Sequence variants of a minibinder against TIC 32

The target was the chloroplastic short-chain dehydrogenase TIC 32 from Euphyllophyta.

Target sequence: MVWPFARAHTSSGFNSRSTAEDVTDGIDASKLTAIVTGASSGVGAETARVLVKRGAHVIMAVRNVSAGEEVKRRILKETNNARVHVLQLDLSSLDSVGNFVNEFEALNLPLNILVNNAGVMACSYELSTDGIELQFATNHIGHFLLTNLLLDNMKRTAQESGNEGRIVNVSSTAHYITYSGGIRFTAINEKSGYNSWLAYGQSKLSNILHAKELTRRFQGAATQCFVALHPSLKDVSGKYFVDSNEAKPSAQAEDPLLAKRLWEFSDDLISKRCGQKE

Starting binder sequence: MSRLDRMNIKMIEDEDGVMLLLIEDEDGELHVFLAGVGEDGTMEAMDFTLSDNEDVVEHANEALEDIDEIEASELDEDLRELLEEYFEELDQ

Computed backbone of the complex, before any changes:
Amino acid sequence: MVWPFARAHTSSGFNSRSTAEDVTDGIDASKLTAIVTGASSGVGAETARVLVKRGAHVIMAVRNVSAGEEVKRRILKETNNARVHVLQLDLSSLDSVGNFVNEFEALNLPLNILVNNAGVMACSYELSTDGIELQFATNHIGHFLLTNLLLDNMKRTAQESGNEGRIVNVSSTAHYITYSGGIRFTAINEKSGYNSWLAYGQSKLSNILHAKELTRRFQGAATQCFVALHPSLKDVSGKYFVDSNEAKPSAQAEDPLLAKRLWEFSDDLISKRCGQKE
Amino acid sequence: MSRLDRMNIKMIEDEDGVMLLLIEDEDGELHVFLAGVGEDGTMEAMDFTLSDNEDVVEHANEALEDIDEIEASELDEDLRELLEEYFEELDQ
Repeated sequence: MVWPFARAHTSSGFNSRSTAEDVTDGIDASKLTAIVTGASSGVGAETARVLVKRGAHVIMAVRNVSAGEEVKRRILKETNNARVHVLQLDLSSLDSVGNFVNEFEALNLPLNILVNNAGVMACSYELSTDGIELQFATNHIGHFLLTNLLLDNMKRTAQESGNEGRIVNVSSTAHYITYSGGIRFTAINEKSGYNSWLAYGQSKLSNILHAKELTRRFQGAATQCFVALHPSLKDVSGKYFVDSNEAKPSAQAEDPLLAKRLWEFSDDLISKRCGQKE
Repeated sequence: MSRLDRMNIKMIEDEDGVMLLLIEDEDGELHVFLAGVGEDGTMEAMDFTLSDNEDVVEHANEALEDIDEIEASELDEDLRELLEEYFEELDQ
């Protein structure tokens, strides 16, 4: 069983700019297709760039298409014969997630790797267009729905290719600090009691719990999906190298009953907002 | 020498620059912070020591169990200034 971990290739004892290249060195990705959310900047853009350089077909799932196209342009200058697409994805919108999946499926591509990287950090209280608190909607619910809608493709791809599917949920050190009980299920959308950092921690704990429950539900399937959290930790004692993976997720992140409850809650939350089609 | 220089500090930081700090003051009281640079480029810090979540200190101890202490001079300058102001106000 593969535990959830954050994507860590930029931090695992390599220098900051070449980390993704070094961690993926020696991997022939020429037969792989990947979706990377939040690919228009930062870690997501670098992930997309490195996967393309290794030969993968990469779908850059971005809220701002113009910013994504600029990153794609830079990738095309670096890598000959690059296979890269930019598709719009607003993870705060359930309709946008559905539309993205429809557009992706129309490409008739396999899917080997899903990197759930996009997020918003510690914003002021706001509800999404679906009436869901914005950090929970964007960081967890959007990725939860996206993953569920892509799962059949990923299972089929793994069976037909013999290559394991990989789902990477990116979390944060903030997942250690959240509301009492981990997830404030009964008050998830309430303005009263909202704290921007506790809500961020809640959403990042949810990324781990989702990955854990996904792994449990796929146990024994023909597809093995790697669900990964790799906390990026810096040793600040004057050494700026991150020791690989010595930190553990919180005890709450390891709670299987909490993970199951979150899955059922998330499923119900989406069902009520979509209302009409199952 | 600031008051912070006399305290025991542990910190971890992720790739997004989000920091979890556990600080033991001169009286042995534990303080837990999350800190990071917001989208506007400003250093922010939030104290969770007195939050309604009574598990906060336990979770911070679990996260930082194997992390060596650092000196206050190793902190980001803006973060150090925020923390120094926080502890000076507690002296009131």

All structures and binding effects described here were predicted by computation, not measured.

The first step changed binder Glu74 to Met, and the variant was predicted to rank alongside the starting design. This loop glutamate had rested against target Ser237, whereas methionine found no stable partner. The contact seemed dispensable, and the starting design remained the parent sequence, the best so far and the basis for the next mutation.

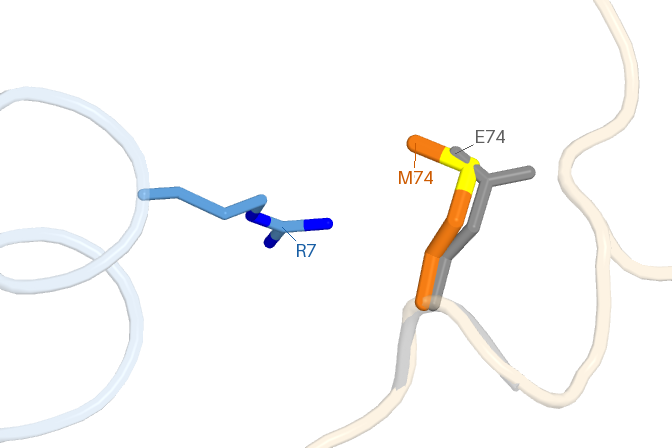
Glu74 to Met near target Arg7, with the old binder overlaid on the new pose, the old side chain gray, the new one orange and the target blue. These views use one predicted model apiece and draw its polar contacts as dashes; the text goes by what most predictions agree on, which may be fewer bonds.

The second step combined binder Met11 to Arg, Glu15 to Pro and Asp52 to Glu, leaving the predicted association about level with the parent sequence. Arg11 gave up the methionine's contact with target Val236. Pro15 lay against target His230, replacing a hydrogen bond from the binder backbone to target Ser232, while position 52 had no lasting contact in either form. None of the mutations was kept.

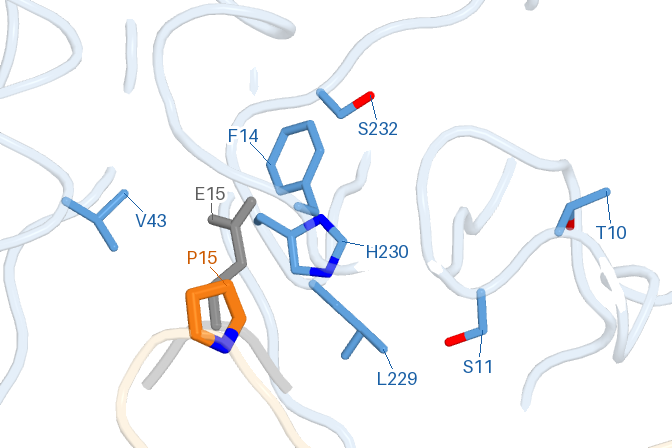
Glu15 to Pro, with target residues including Leu229, His230 and Ser232.

With binder Glu15 to Pro and Asp16 to Gln in the third step, binding was expected to increase. Proline again traded the bond to target Ser232 for contact with His230. Asp16 had only grazed target Tyr200, and the longer, neutral glutamine also brushed Val170 and Ser171. A stiffer loop with less negative charge may have suited this site, although neither mutation was tested alone. Both entered the parent sequence.

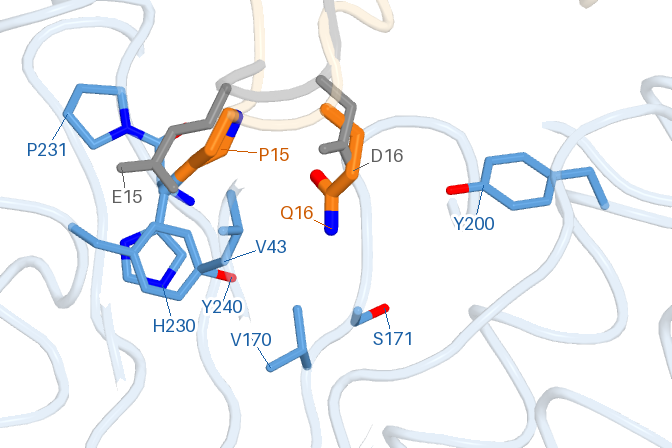
Glu15 to Pro and Asp16 to Gln, with target residues including Val170, Ser171, Tyr200 and His230.

The fourth step, binder Leu34 to Gly, Asp66 to Phe and Ile67 to Lys, was predicted to lower affinity. From the third strand, Leu34 had covered a hydrophobic patch formed by target Ala174, Ile177 and Trp197. Glycine, lacking a side chain, scarcely reached it. Since binder loop positions 66 and 67 made no stable target contact before or after, the missing leucine was the likeliest cause, though it was not isolated. The variant was dropped.

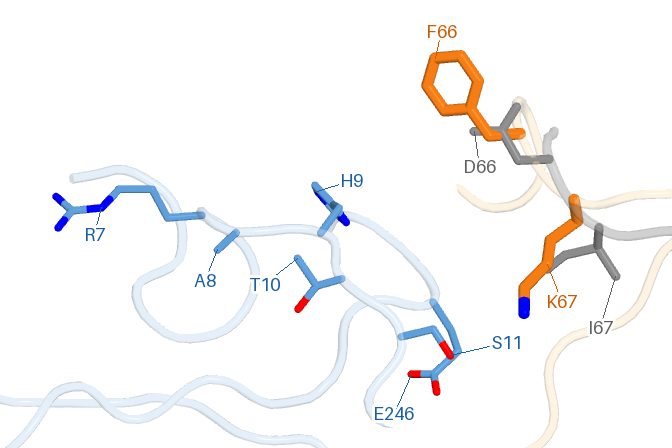
Ile67 to Lys and Asp66 to Phe, with target Arg7 through Ser11 and Glu246.

The fifth step examined binder Gly36 to Ala, which enhanced predicted binding. Also on the third strand, this glycine had made only glancing contact with target Trp197, while alanine settled against both Met121 and Trp197. Binder Val18 lost its contacts with those same residues as the pose adjusted. The added methyl group probably filled a small hydrophobic gap, and it was carried forward.

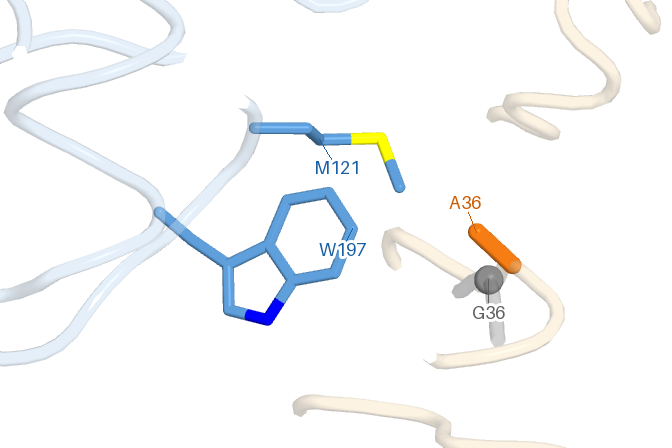
Gly36 to Ala, with target Met121 and Trp197.

With binder His59 to Arg in the sixth step, the design was predicted to rank level with the parent sequence. The histidine, on the first helix, had hydrogen-bonded to the backbone of target Tyr176 and leaned on Gln252. Arginine kept that bond and reached the backbone of target Thr178, but left Gln252. An added hydrogen bond need not bring a net gain, and histidine stayed.

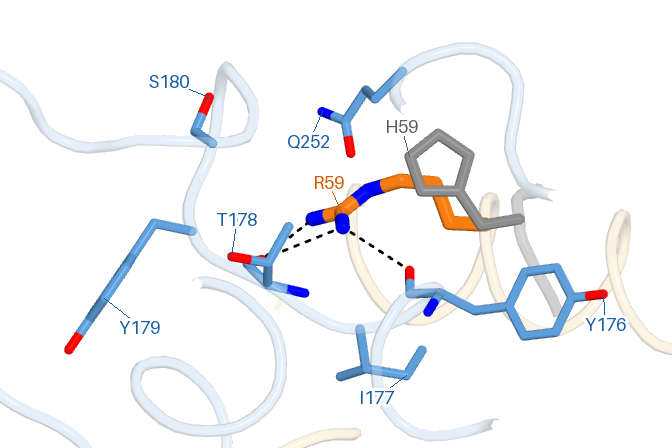
His59 to Arg, with target Tyr176 through Ser180 and Gln252.

In the seventh step, binder Gln16 to Arg, Leu20 to Glu and Ala63 to Gly greatly weakened the modelled association. In the parent sequence, Gln16 had hydrogen-bonded to the backbone of target Ser171, Leu20 had lain against target Tyr176 and Ile177, and Ala63 had met that same tyrosine. The variant could not be placed reliably, so its contacts were unknown. A charge facing hydrophobic residues, a helix loosened by glycine or an oversized loop residue could each have contributed. All were discarded.

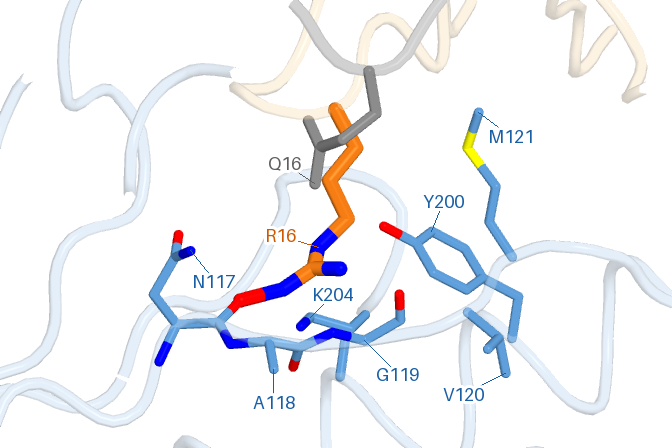
Gln16 to Arg, with target Asn117 through Met121, Tyr200 and Lys204.

Once binder Gln16 to Tyr was introduced in the eighth step, binding was expected to decrease. Tyrosine lost the bond to target Ser171, instead contacting Val43 and Val170 and hydrogen-bonding to Asn117. Other contacts formed elsewhere, but binder Met46 and Phe48 came away from target Trp197, and Phe48 also left target Ile177. Accommodating the ring may have moved the binder into a poorer overall fit. Glutamine was retained.

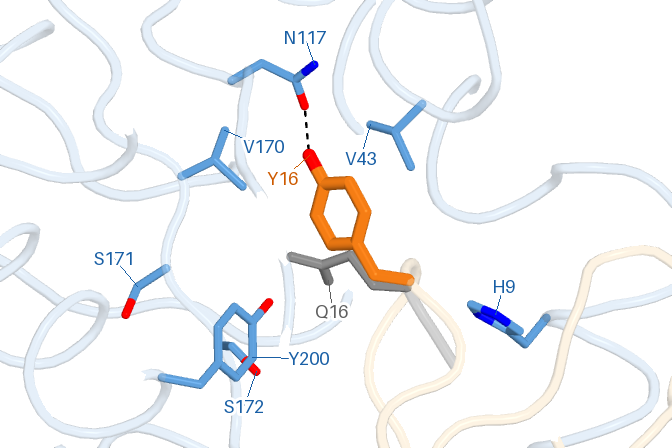
Gln16 to Tyr, with target residues including Val43, Asn117, Val170 and Ser171.

The ninth step, binder Val18 to Leu, was computed to be affinity-lowering. On the second strand, the valine's backbone had hydrogen-bonded to target Thr173. Leucine reached target Met121, Ala174, Trp197 and Tyr200, but that bond disappeared, as did the contact of binder Leu34 with target Ala174. The larger side chain may have acted as a wedge, touching more while fitting less well. Valine stayed.

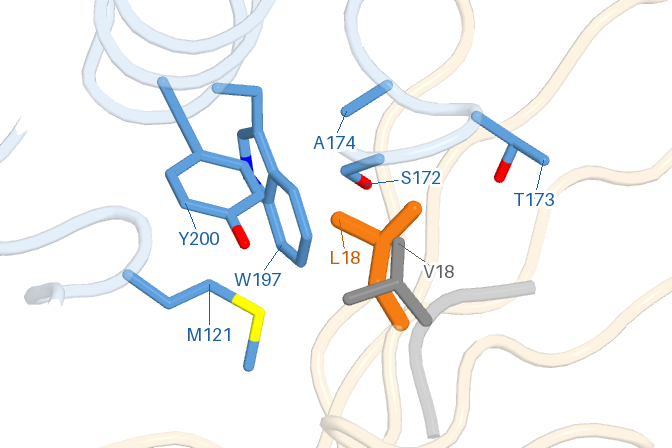
Val18 to Leu, with target residues including Met121, Thr173, Ala174, Trp197 and Tyr200.

The tenth step examined binder Leu20 to Gly, Leu34 to Val and Asp66 to Glu, which sharply diminished predicted binding. The leucines had together covered target Ala174, Tyr176, Ile177 and Trp197, whereas Asp66 had only skimmed target Met1. No dependable pose emerged for the variant. Trimming both leucines plausibly removed the hydrophobic center of the interface, though the mutations could not be judged separately. The parent sequence stood.

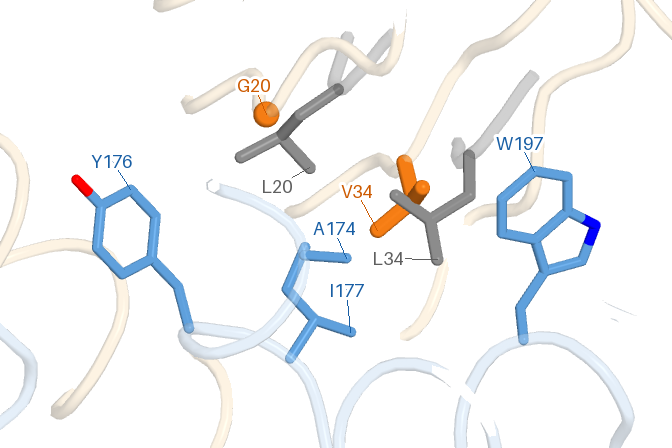
Leu34 to Val and Leu20 to Gly, with target Ala174, Tyr176, Ile177 and Trp197.

With binder Ala63 to Tyr in the eleventh step, the design was predicted to rank below the parent sequence. Tyrosine preserved the alanine's contact with target Tyr176 and added Lys248, but binder His59, a helical turn away, lost its bond to the backbone of target Tyr176. The bulky ring perhaps kept the helix from sitting close, and it was not adopted.

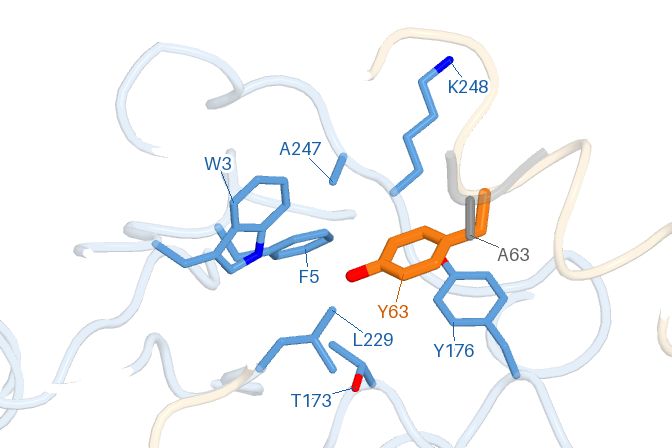
Ala63 to Tyr, with target residues including Thr173, Tyr176 and Lys248.

Relative to the parent sequence, binder Phe48 to Val strengthened the predicted association in the twelfth step. This loop phenylalanine had touched target Ile177, Trp197 and Leu198, and valine kept only Ile177. In the adjusted pose, binder Glu62 met target Ser250 and hydrogen-bonded to the backbone of Ala251, while binder Asp14 lost a bond to target Thr173 and binder His59 left target Gln252. The smaller side chain may have let the first helix settle more favorably. Val48 was carried forward.

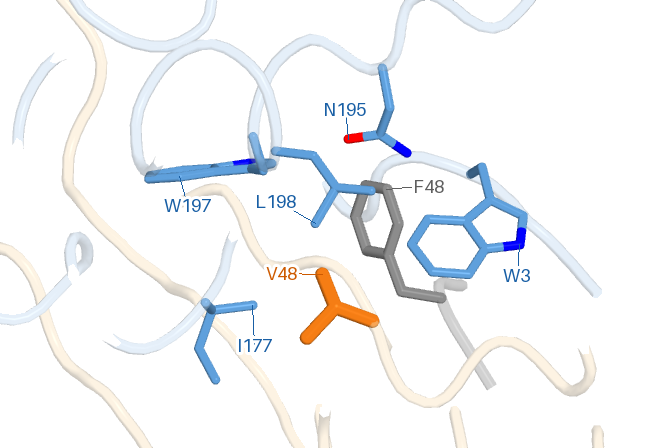
Phe48 to Val, with target residues including Ile177, Trp197 and Leu198.

After binder Ala63 to Trp, Leu82 to Trp and Tyr86 to Phe in the thirteenth step, binding was expected to fall steeply. Where alanine had simply touched target Tyr176, tryptophan also hydrogen-bonded to it and reached Thr173 and Ala247, with the binder in a different pose. Positions 82 and 86, on the binder's second helix, had no stable target contact before or after. Crowding at position 63 would agree with the eleventh step, but changes within the binder's fold could also have mattered. The set was dropped.

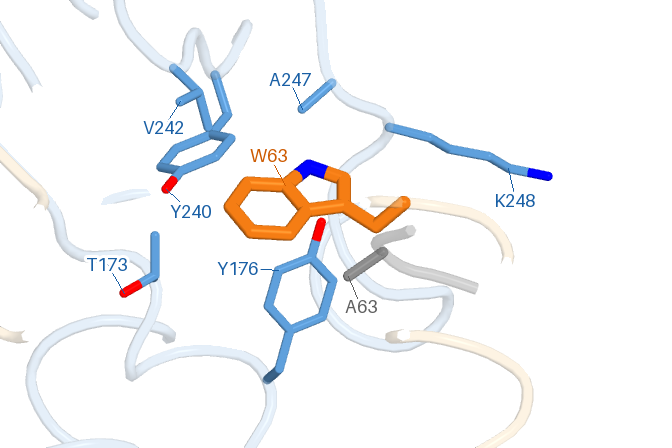
Ala63 to Trp, with target residues including Thr173, Tyr176 and Ala247.

The fourteenth step, binder Tyr86 to Ile, was predicted to reduce affinity. Neither residue held a lasting target contact, so direct interactions did not explain the result. Elsewhere, binder Ala36 left target Trp197 and binder Glu62 left target Ser250 and Ala251, suggesting an indirect effect through the binder's own packing. Tyrosine was retained.

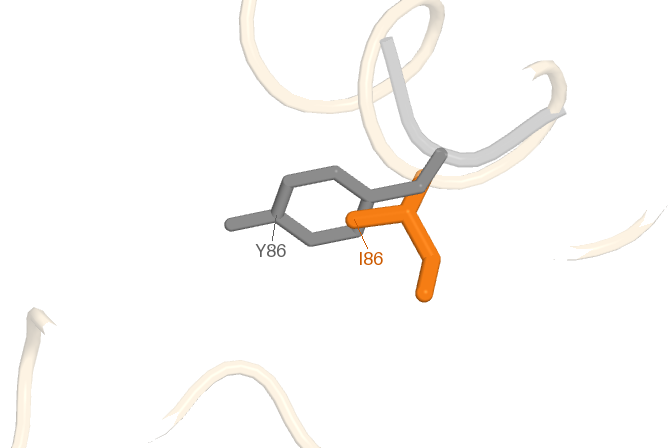
Tyr86 to Ile, with the old binder overlaid on the new pose and no target residue near enough to draw.

The fifteenth step examined binder Ala36 to Gly, Met46 to Gln and Asp76 to Pro, which together enhanced predicted binding. On the fourth strand, Gln46 kept the methionine's contact with target Trp197 and added a hydrogen bond to Asn195. Gly36 now only brushed target Met121 and Trp197, and loop residue Pro76 lost a faint contact with target Ser11. Binder Val18 gained target Tyr200, while binder His59 lost its bond to target Tyr176. The glutamine amide was a plausible contributor, but it was not isolated, and the result did not show that glycine itself was preferable at position 36. All three mutations were kept.

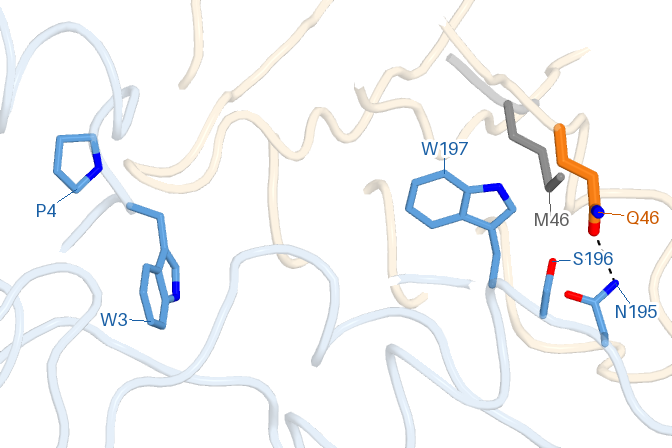
Met46 to Gln, with target residues including Asn195, Ser196 and Trp197.

This variant was the best overall, predicted to bind far better than the starting design and with a confidently modelled interface. It carried Glu15 to Pro, Asp16 to Gln, Met46 to Gln, Phe48 to Val and Asp76 to Pro, with position 36 back at its original glycine.

Final binder sequence: MSRLDRMNIKMIEDPQGVMLLLIEDEDGELHVFLAGVGEDGTMEAQDVTLSDNEDVVEHANEALEDIDEIEASELPEDLRELLEEYFEELDQ

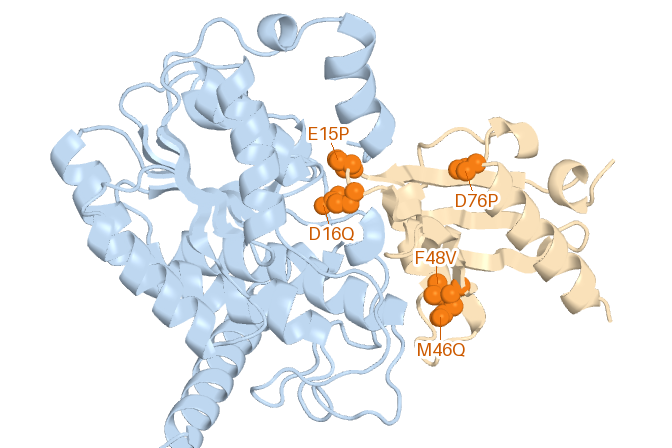
The whole final complex, with the target pale blue, the binder pale orange and side chains that differ from the start as orange spheres.

The predictions favored a binder that covered the target's Thr173 to Ile177 segment and Trp197 with hydrophobic side chains, notably Leu20 and Leu34. Polar binder residues supplied hydrogen bonds around this center: Asp14 to target Ser172 and Thr173, Gln16 to target Ser171, Gln46 to target Asn195, and Asn53 and Glu62 to the backbones of target Thr178 and Ala251, respectively. Binder Pro15, favored together with Gln16, lay against target Leu229 and His230.

Modest size was favored at several binder positions, with valine at 18 and 48 and alanine at 63. Position 36 benefited from alanine as a single mutation, though the best design had glycine. The predictions disfavored aromatic bulk at 16 and 63, isoleucine in place of Tyr86, and combinations that shortened the central leucines or put a charge at 20. A side chain that touched more of the target often gave weaker predicted binding when the rest of the interface had to move around it.